The target is a DUF1854 domain-containing protein from Acidianus.

Target sequence: MVLEKYIKKLNIINNLNVIKINTDNTIDISVNGKIYKNMKIVKPFPISRPEIIMLVNNDIVFTLKDYRDNKILNDVVSKIYFTPKIIKILSLDTSGDEFIWKVETNYGTTEITTRGRSSVMRFENRIVIIDTSDIVYEIEDISKIDKKSRKLIENII

Starting binder sequence: DDEYEELARDLRILLNDAENFRERFKRRRGDDPTDGLIIRIFEKIIEMLEELLEEVQEARRRRRRRRRRR

Folding the sequences together gives this model.
Amino acid sequence: MVLEKYIKKLNIINNLNVIKINTDNTIDISVNGKIYKNMKIVKPFPISRPEIIMLVNNDIVFTLKDYRDNKILNDVVSKIYFTPKIIKILSLDTSGDEFIWKVETNYGTTEITTRGRSSVMRFENRIVIIDTSDIVYEIEDISKIDKKSRKLIENII
Amino acid sequence: DDEYEELARDLRILLNDAENFRERFKRRRGDDPTDGLIIRIFEKIIEMLEELLEEVQEARRRRRRRRRRR
């Protein structure tokens, strides 16, 4: 009963149409033929379930279980929720209190500092790494990266 | 391991994730009136997850008690 009430308030939907992307990163959408303006995009579980988004304005809430099949949503969410994809691990130093990573990402090569093993999380083959600045980096599929990169990370995942 | 233990673990992951997001959102909160609504929605989501986790843990304890009696 209590759980059903909370689920109902989330207004879980399977689909929506994006009408307009606003300059403040809100969007205008159509749901069941009705237009909703200036909806804020929120990721409630940005680490564990990054495919889920909520659309919020005033008392109106919609929850989309997976936005990735909507091409326009995928583009706008990627802009708002920046998550560089790690393509290759060039080096990893675990000798100190903080881990120092040198990685090649889809946005270029960068150095990452993490607070040890608790900042590295695994969800099947997806690896999530949160640096000391709270920037989230992702290895989309550890089984698909090069052998050297896999060898560098294997002891901490 | 039993299904309830795995579900409880998954619920704790979701709960921790939502709590951390709420705290980060509070720190960067602007003047937008909808930000207060977003925080209240997260408080309700967290409460819901906490209640569900308690129900799962109780169901887990009841199932373990039945197995012991056999």

However plausible they look, the structures and binding effects described here are computed predictions, not measurements.

A change is made to the binder: L37F. The predicted outcome for binding is an improvement. In the binder's second helix, L37 rests against target V56 and N58. The phenylalanine keeps both and reaches target D59, while binder T34 gains contact with target K40 and V56 and a hydrogen bond to the N58 backbone. The larger ring probably helps seat this end of the helix. L37F enters the parent sequence.

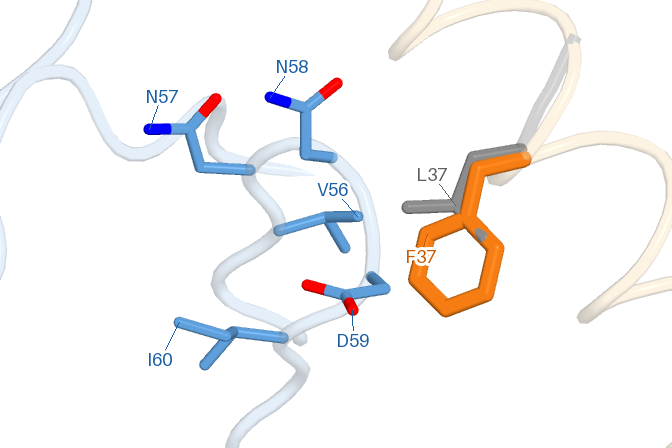
L37F beside target V56, N58 and D59, with the old side chain in gray, the new one in orange and target residues in blue. The close-ups each come from a single predicted structure, whose polar contacts are dashed; the text follows the consensus of the predictions, so the two can differ.

The L14H+D32Q variant's predicted grip on the target is far looser than before. In the parent sequence, L14 of the first helix lies against target F45, and D32 in the loop forms a salt bridge with target K40. The new design cannot be placed reliably on the target. Added polarity beside F45 or the lost charge could be responsible. Neither edit is kept.

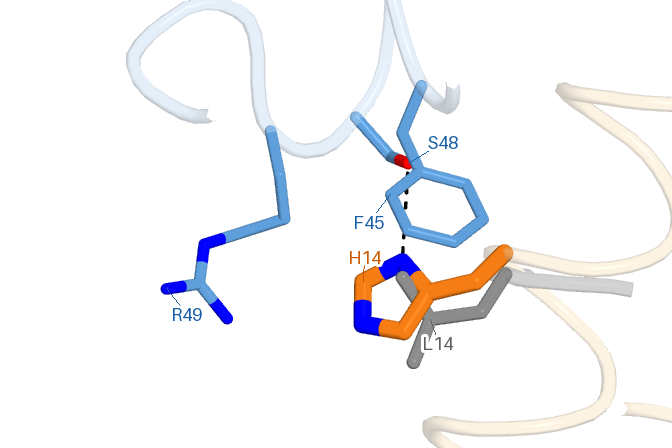
L14H with target F45, S48 and R49.

With L14Y+L49P, the binder is expected to hold the target much more loosely. Both leucines touch target F45, one from each helix, and no dependable bound structure emerges without them. Proline probably disrupts the second helix, and tyrosine may crowd F45, but the effects cannot be separated. The parent sequence stands.

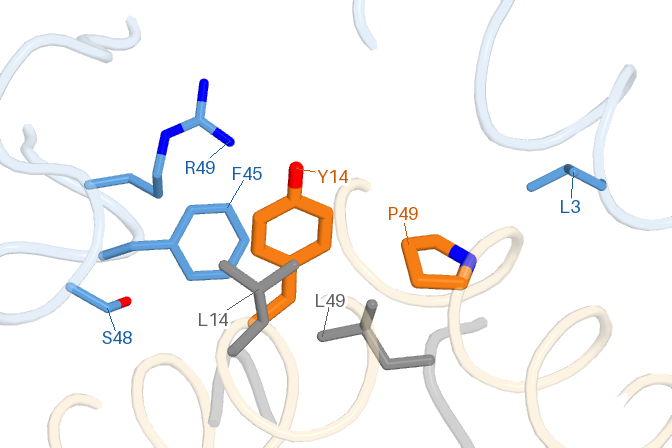
L14Y+L49P laid onto the parent's pose, with target L3, F45, S48 and R49.

Predicted affinity after D17I+T34M is sharply reduced. Binder D17, in the first helix, touches target F45 and I47 and hydrogen-bonds to the backbone of I47 and S48, as well as the S48 side chain. Binder T34, early in the second helix, hydrogen-bonds to target N57 and the N58 backbone. The new contacts are uncertain, but neither hydrophobic side chain could supply those bonds. Both edits are dropped.

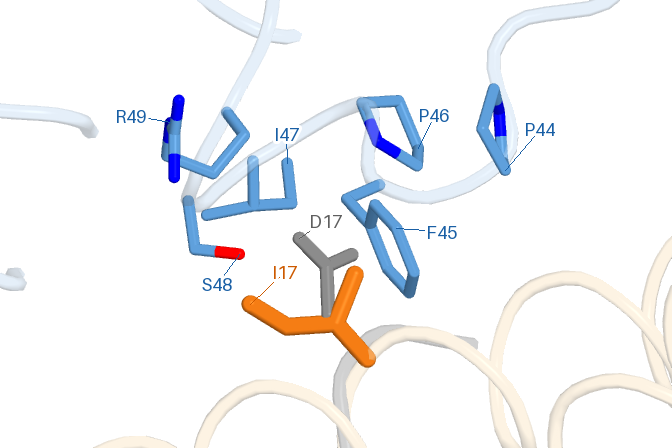
D17I superimposed on the parent's pose, beside target F45, I47 and S48.

The next design tries D35Q, and binding drops steeply, per the model. Binder D35, in the second helix, pairs with target K40, whereas glutamine finds no lasting partner. Binder F21 also loses target V42, and binder T34 stops resting against target V56 and N57, although binder F37 picks up N57. This single edit suggests that the negative charge helps position the binder in a way a neutral amide cannot. D35 stays.

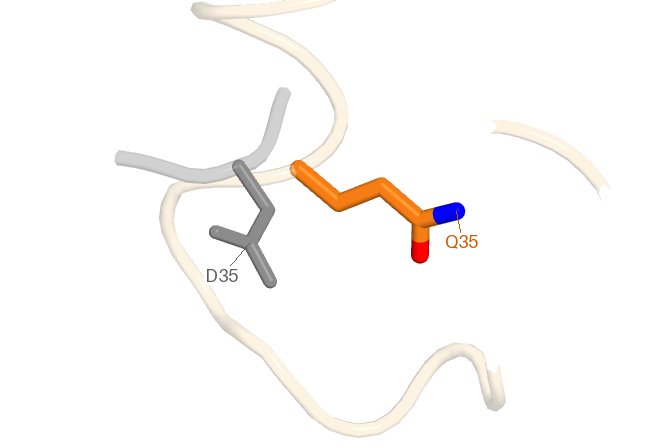
D35Q with the old binder laid onto the new pose, and no target residue near enough to draw.

In the F42P+L49I variant, computed recognition of the target is far poorer than in the parent sequence. Binder F42, in the second helix, covers target V42, P44 and M54, and proline holds none of them. Binder I49 still meets target F45, and binder I45 gains target P44, but binder F21 and T34 lose some of their packing. Distortion of the helix by proline is a likely cause, though L49I may contribute. The design is set aside.

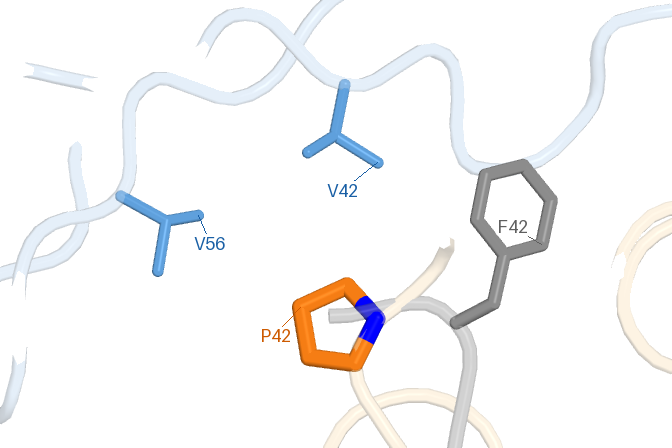
F42P near target V42 and V56, with the old binder laid onto the new pose.

The binder is changed by D17F+F37H, and the predicted outcome is a large decline in binding. No trustworthy placement is available for this design. Phenylalanine cannot reproduce the hydrogen bonds from binder D17 to target I47 and S48, and histidine offers target V56 a smaller, more polar ring than binder F37 does. Either loss could matter, and neither edit carries forward.

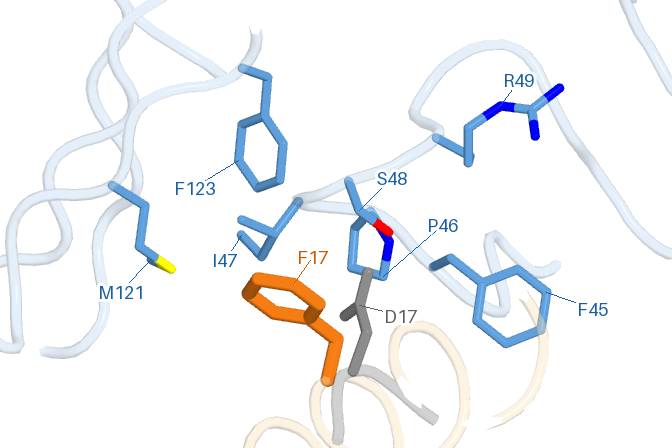
D17F among target F45, I47, S48, M121 and F123.

The D32N+M48Y variant's modelled hold on the target is much weaker than before. Asparagine gives up the binder loop's salt bridge to target K40. In the second helix, binder M48 touches target Y6, and tyrosine adds target L3, while binder I45 loses target L10. The missing charge may be costly, or the bulky ring may displace neighbouring packing. The parent sequence is unchanged.

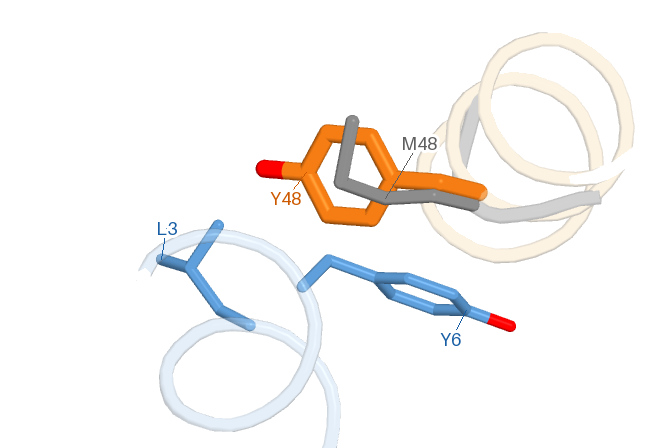
M48Y next to target L3 and Y6.

With I13F+D32E, the binder is predicted to attach more loosely. Binder position 13, in the first helix, only grazes target S48 and F123 with either side chain, and glutamate preserves the salt bridge to target K40. These contacts do not explain the decline. Both edits are left out.

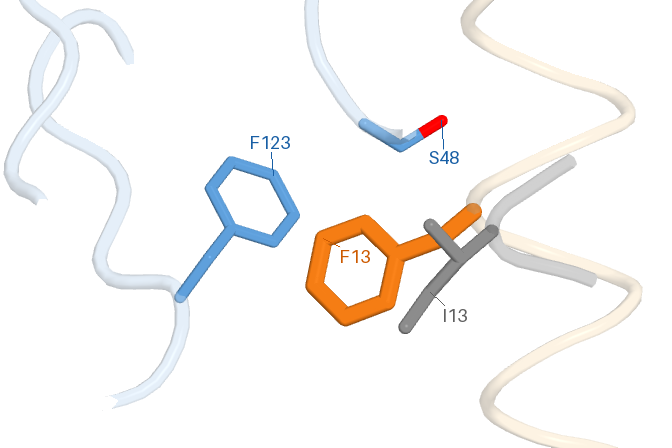
I13F near target S48 and F123.

Computed affinity after F42E+M48L is improved. Binder F42 touches target V42, P44 and M54, while glutamate retains only P44. Binder L48 just brushes target Y6, where methionine made fuller contact, and binder I45 loses target M54. The thinner packing does not account for the gain. Both new residues suit a helix, which may help, but neither can be credited alone. F42E+M48L joins L37F in the parent sequence.

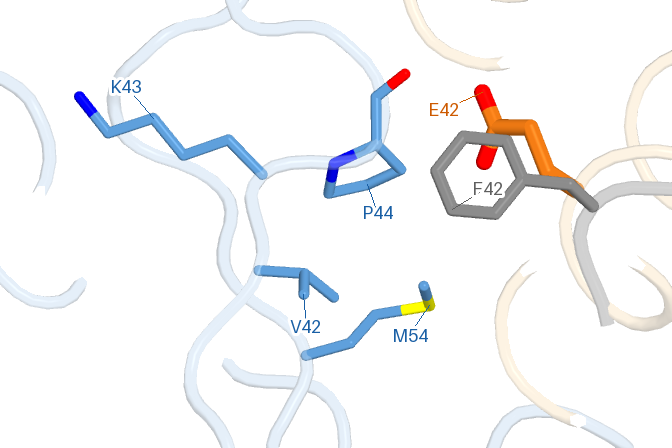
F42E with target V42, K43, P44 and M54.

D17P is tried, and modelled binding falls sharply. The design has no well-defined position on the target. Proline removes the carboxylate that hydrogen-bonds to the target loop at I47 and S48, and it may also kink the binder's first helix. Together with the isoleucine and phenylalanine designs, this points to binder D17 as a polar anchor, and it is retained.

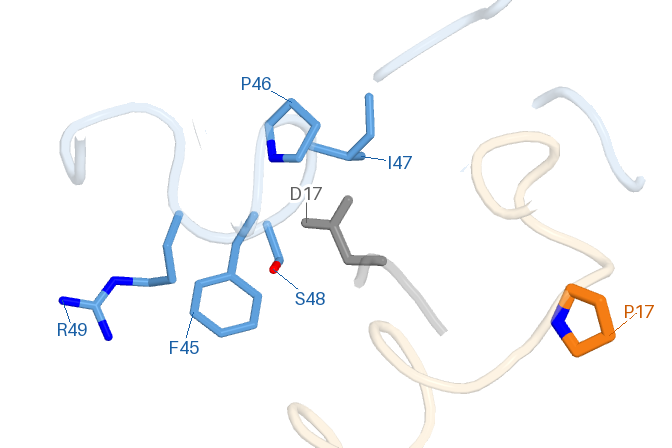
D17P laid onto the parent's pose, alongside target F45, P46, I47 and S48.

In the E42K+L52F variant, predicted recognition is much poorer than in the parent sequence. Binder E42 rests on target P44, whereas lysine hydrogen-bonds to the backbone of target K43 and P44. Farther along the second helix, binder position 52 meets target L3 as either leucine or phenylalanine, and binder T34 loses its packing against target N57. A positive charge near target K43, or extra bulk at L3, might outweigh the new bonds. Neither edit is adopted.

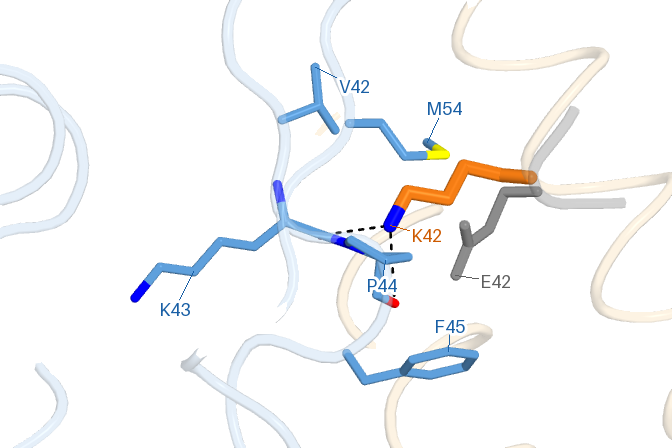
E42K beside target V42, K43, P44 and F45.

Another change is made to the binder: F21L+E51M. The expected outcome is a steep decline in binding. In the first helix, leucine trades the contact of binder F21 with target P46 for one with P44. Binder E51, in the second helix, has no stable partner, while methionine reaches target V2, L3 and Y6. Binder I45 and E47 also gain target M54 and Y6, respectively. However, binder T34 loses packing against target V56 and N57 and its bond to the N58 backbone, so gains at one end of the helix may come at the other's expense. The design is discarded.

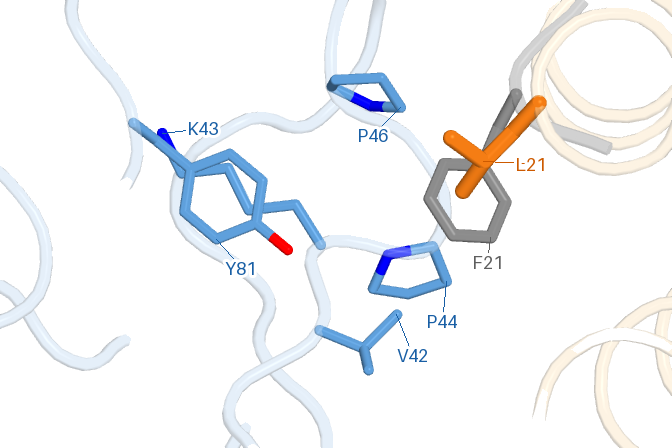
F21L with target V42, P44, P46 and Y81.

The D32R+I45A variant's computed grip is far looser than before, and its bound arrangement is unresolved. Arginine puts a positive charge where binder D32 paired with target K40. Alanine removes most of the second-helix side chain that binder I45 sets against target F45. Repulsion and lost hydrophobic packing are both plausible causes. The parent sequence remains as it is.

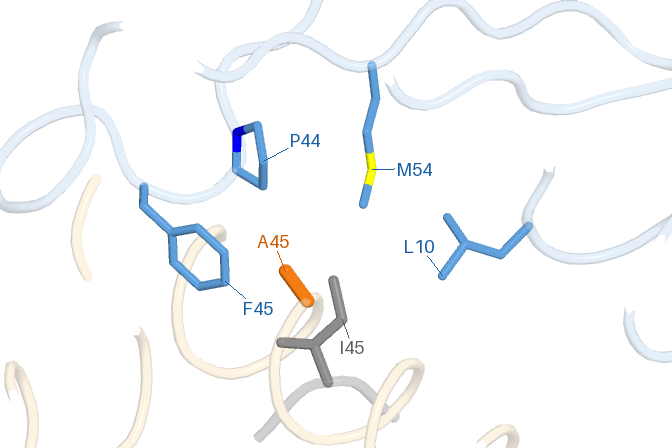
I45A near target L10, P44, F45 and M54.

With A18N+R28M, the binder is predicted to hold the target much less tightly. Both positions lie in its first helix, where A18 sits against target F45 and R28 only skims target S133. The variant gives no reliable contacts to compare. A larger, polar residue may fit poorly against F45, although that edit is not tested alone. Both edits are dropped.

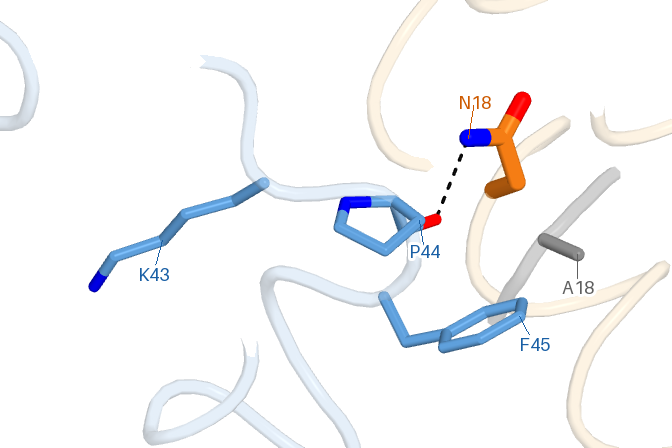
A18N beside target K43, P44 and F45.

Modelled affinity after F21Y is reduced. Tyrosine keeps the contact of binder F21 with target P46, adds target V42 and hydrogen-bonds to target Y81. The added contacts leave the decline unexplained, though the hydroxyl may cost more to accommodate than its bond returns. The edit is not carried forward.

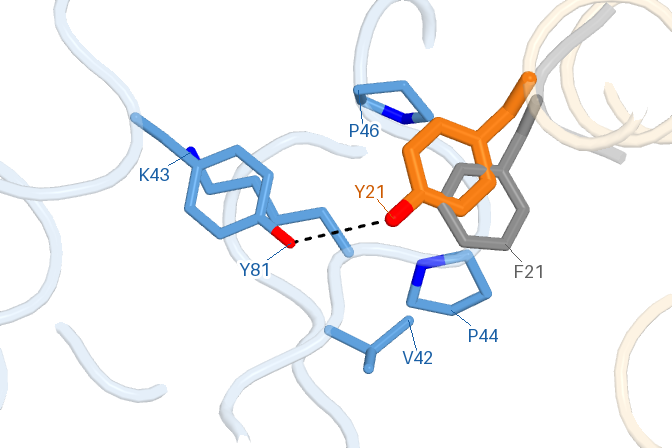
F21Y with target V42, P46 and Y81.

F21Q+T34L is tried, and binding rises, per the model. Binder Q21 still touches target P46 and adds a hydrogen bond to the target K43 backbone. Binder L34 gives up threonine's hydrogen bonds to target N57 and N58 but stays against K40 and V56. Binder F37 gains target V61, while binder D32 loses its salt bridge to target K40. A flexible amide may suit the target loop, and leucine the nonpolar surface at V56, but their contributions are not isolated. Both edits enter the parent sequence.

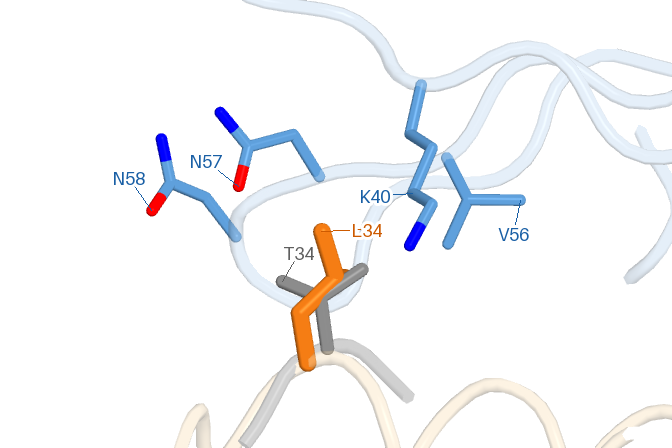
T34L with target K40, V56, N57 and N58.

The best design overall carries F21Q+T34L+L37F+F42E+M48L. It is predicted to bind far better than the starting binder, and its interface is modelled with confidence.

Final binder sequence: DDEYEELARDLRILLNDAENQRERFKRRRGDDPLDGFIIRIEEKIIELLEELLEEVQEARRRRRRRRRRR

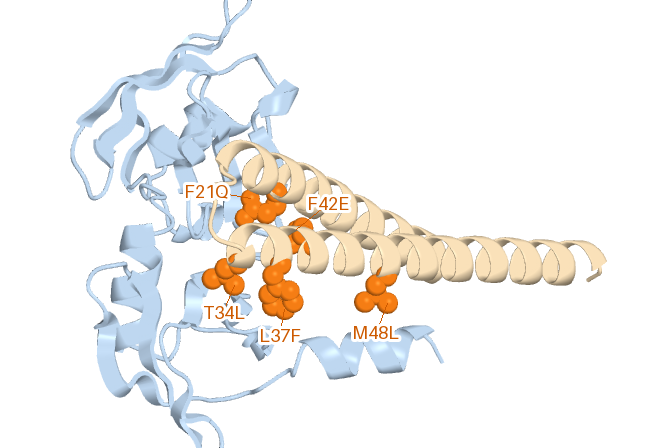
The whole final complex, with the target in pale blue, the binder in pale orange and side chains that differ from the start as orange spheres.

The predictions favor a binder that surrounds target F45 with aliphatic side chains, here L14, a small A18, I45 and L49. Beside that cluster, they favor aspartate at binder position 17 to hydrogen-bond with target I47 and S48. Glutamine at binder position 21 and glutamate at 42 suit the target loop from K43 to P46, though each is supported only as part of a pair. A second hydrophobic patch, binder L34, F37, I38 and I41, covers the target strands around V56, with phenylalanine preferred to leucine at 37. Binder F25 meets target V42, and leucines at binder positions 48 and 52 lie against the target helix around L3.

The predictions also favor a negative charge at binder position 35 facing target K40. Every design that replaces binder D32 fares worse, but each carries a second edit, and the best design does without that salt bridge. The changes to avoid are proline in either helix, loss of binder D17 or D35, and tyrosine at binder position 21. Paired edits argue more tentatively against polar, bulky or shortened side chains around target F45, lysine at binder position 42 and aromatic rings at 48 or 52. Extra contacts alone do not ensure better predicted binding to this target.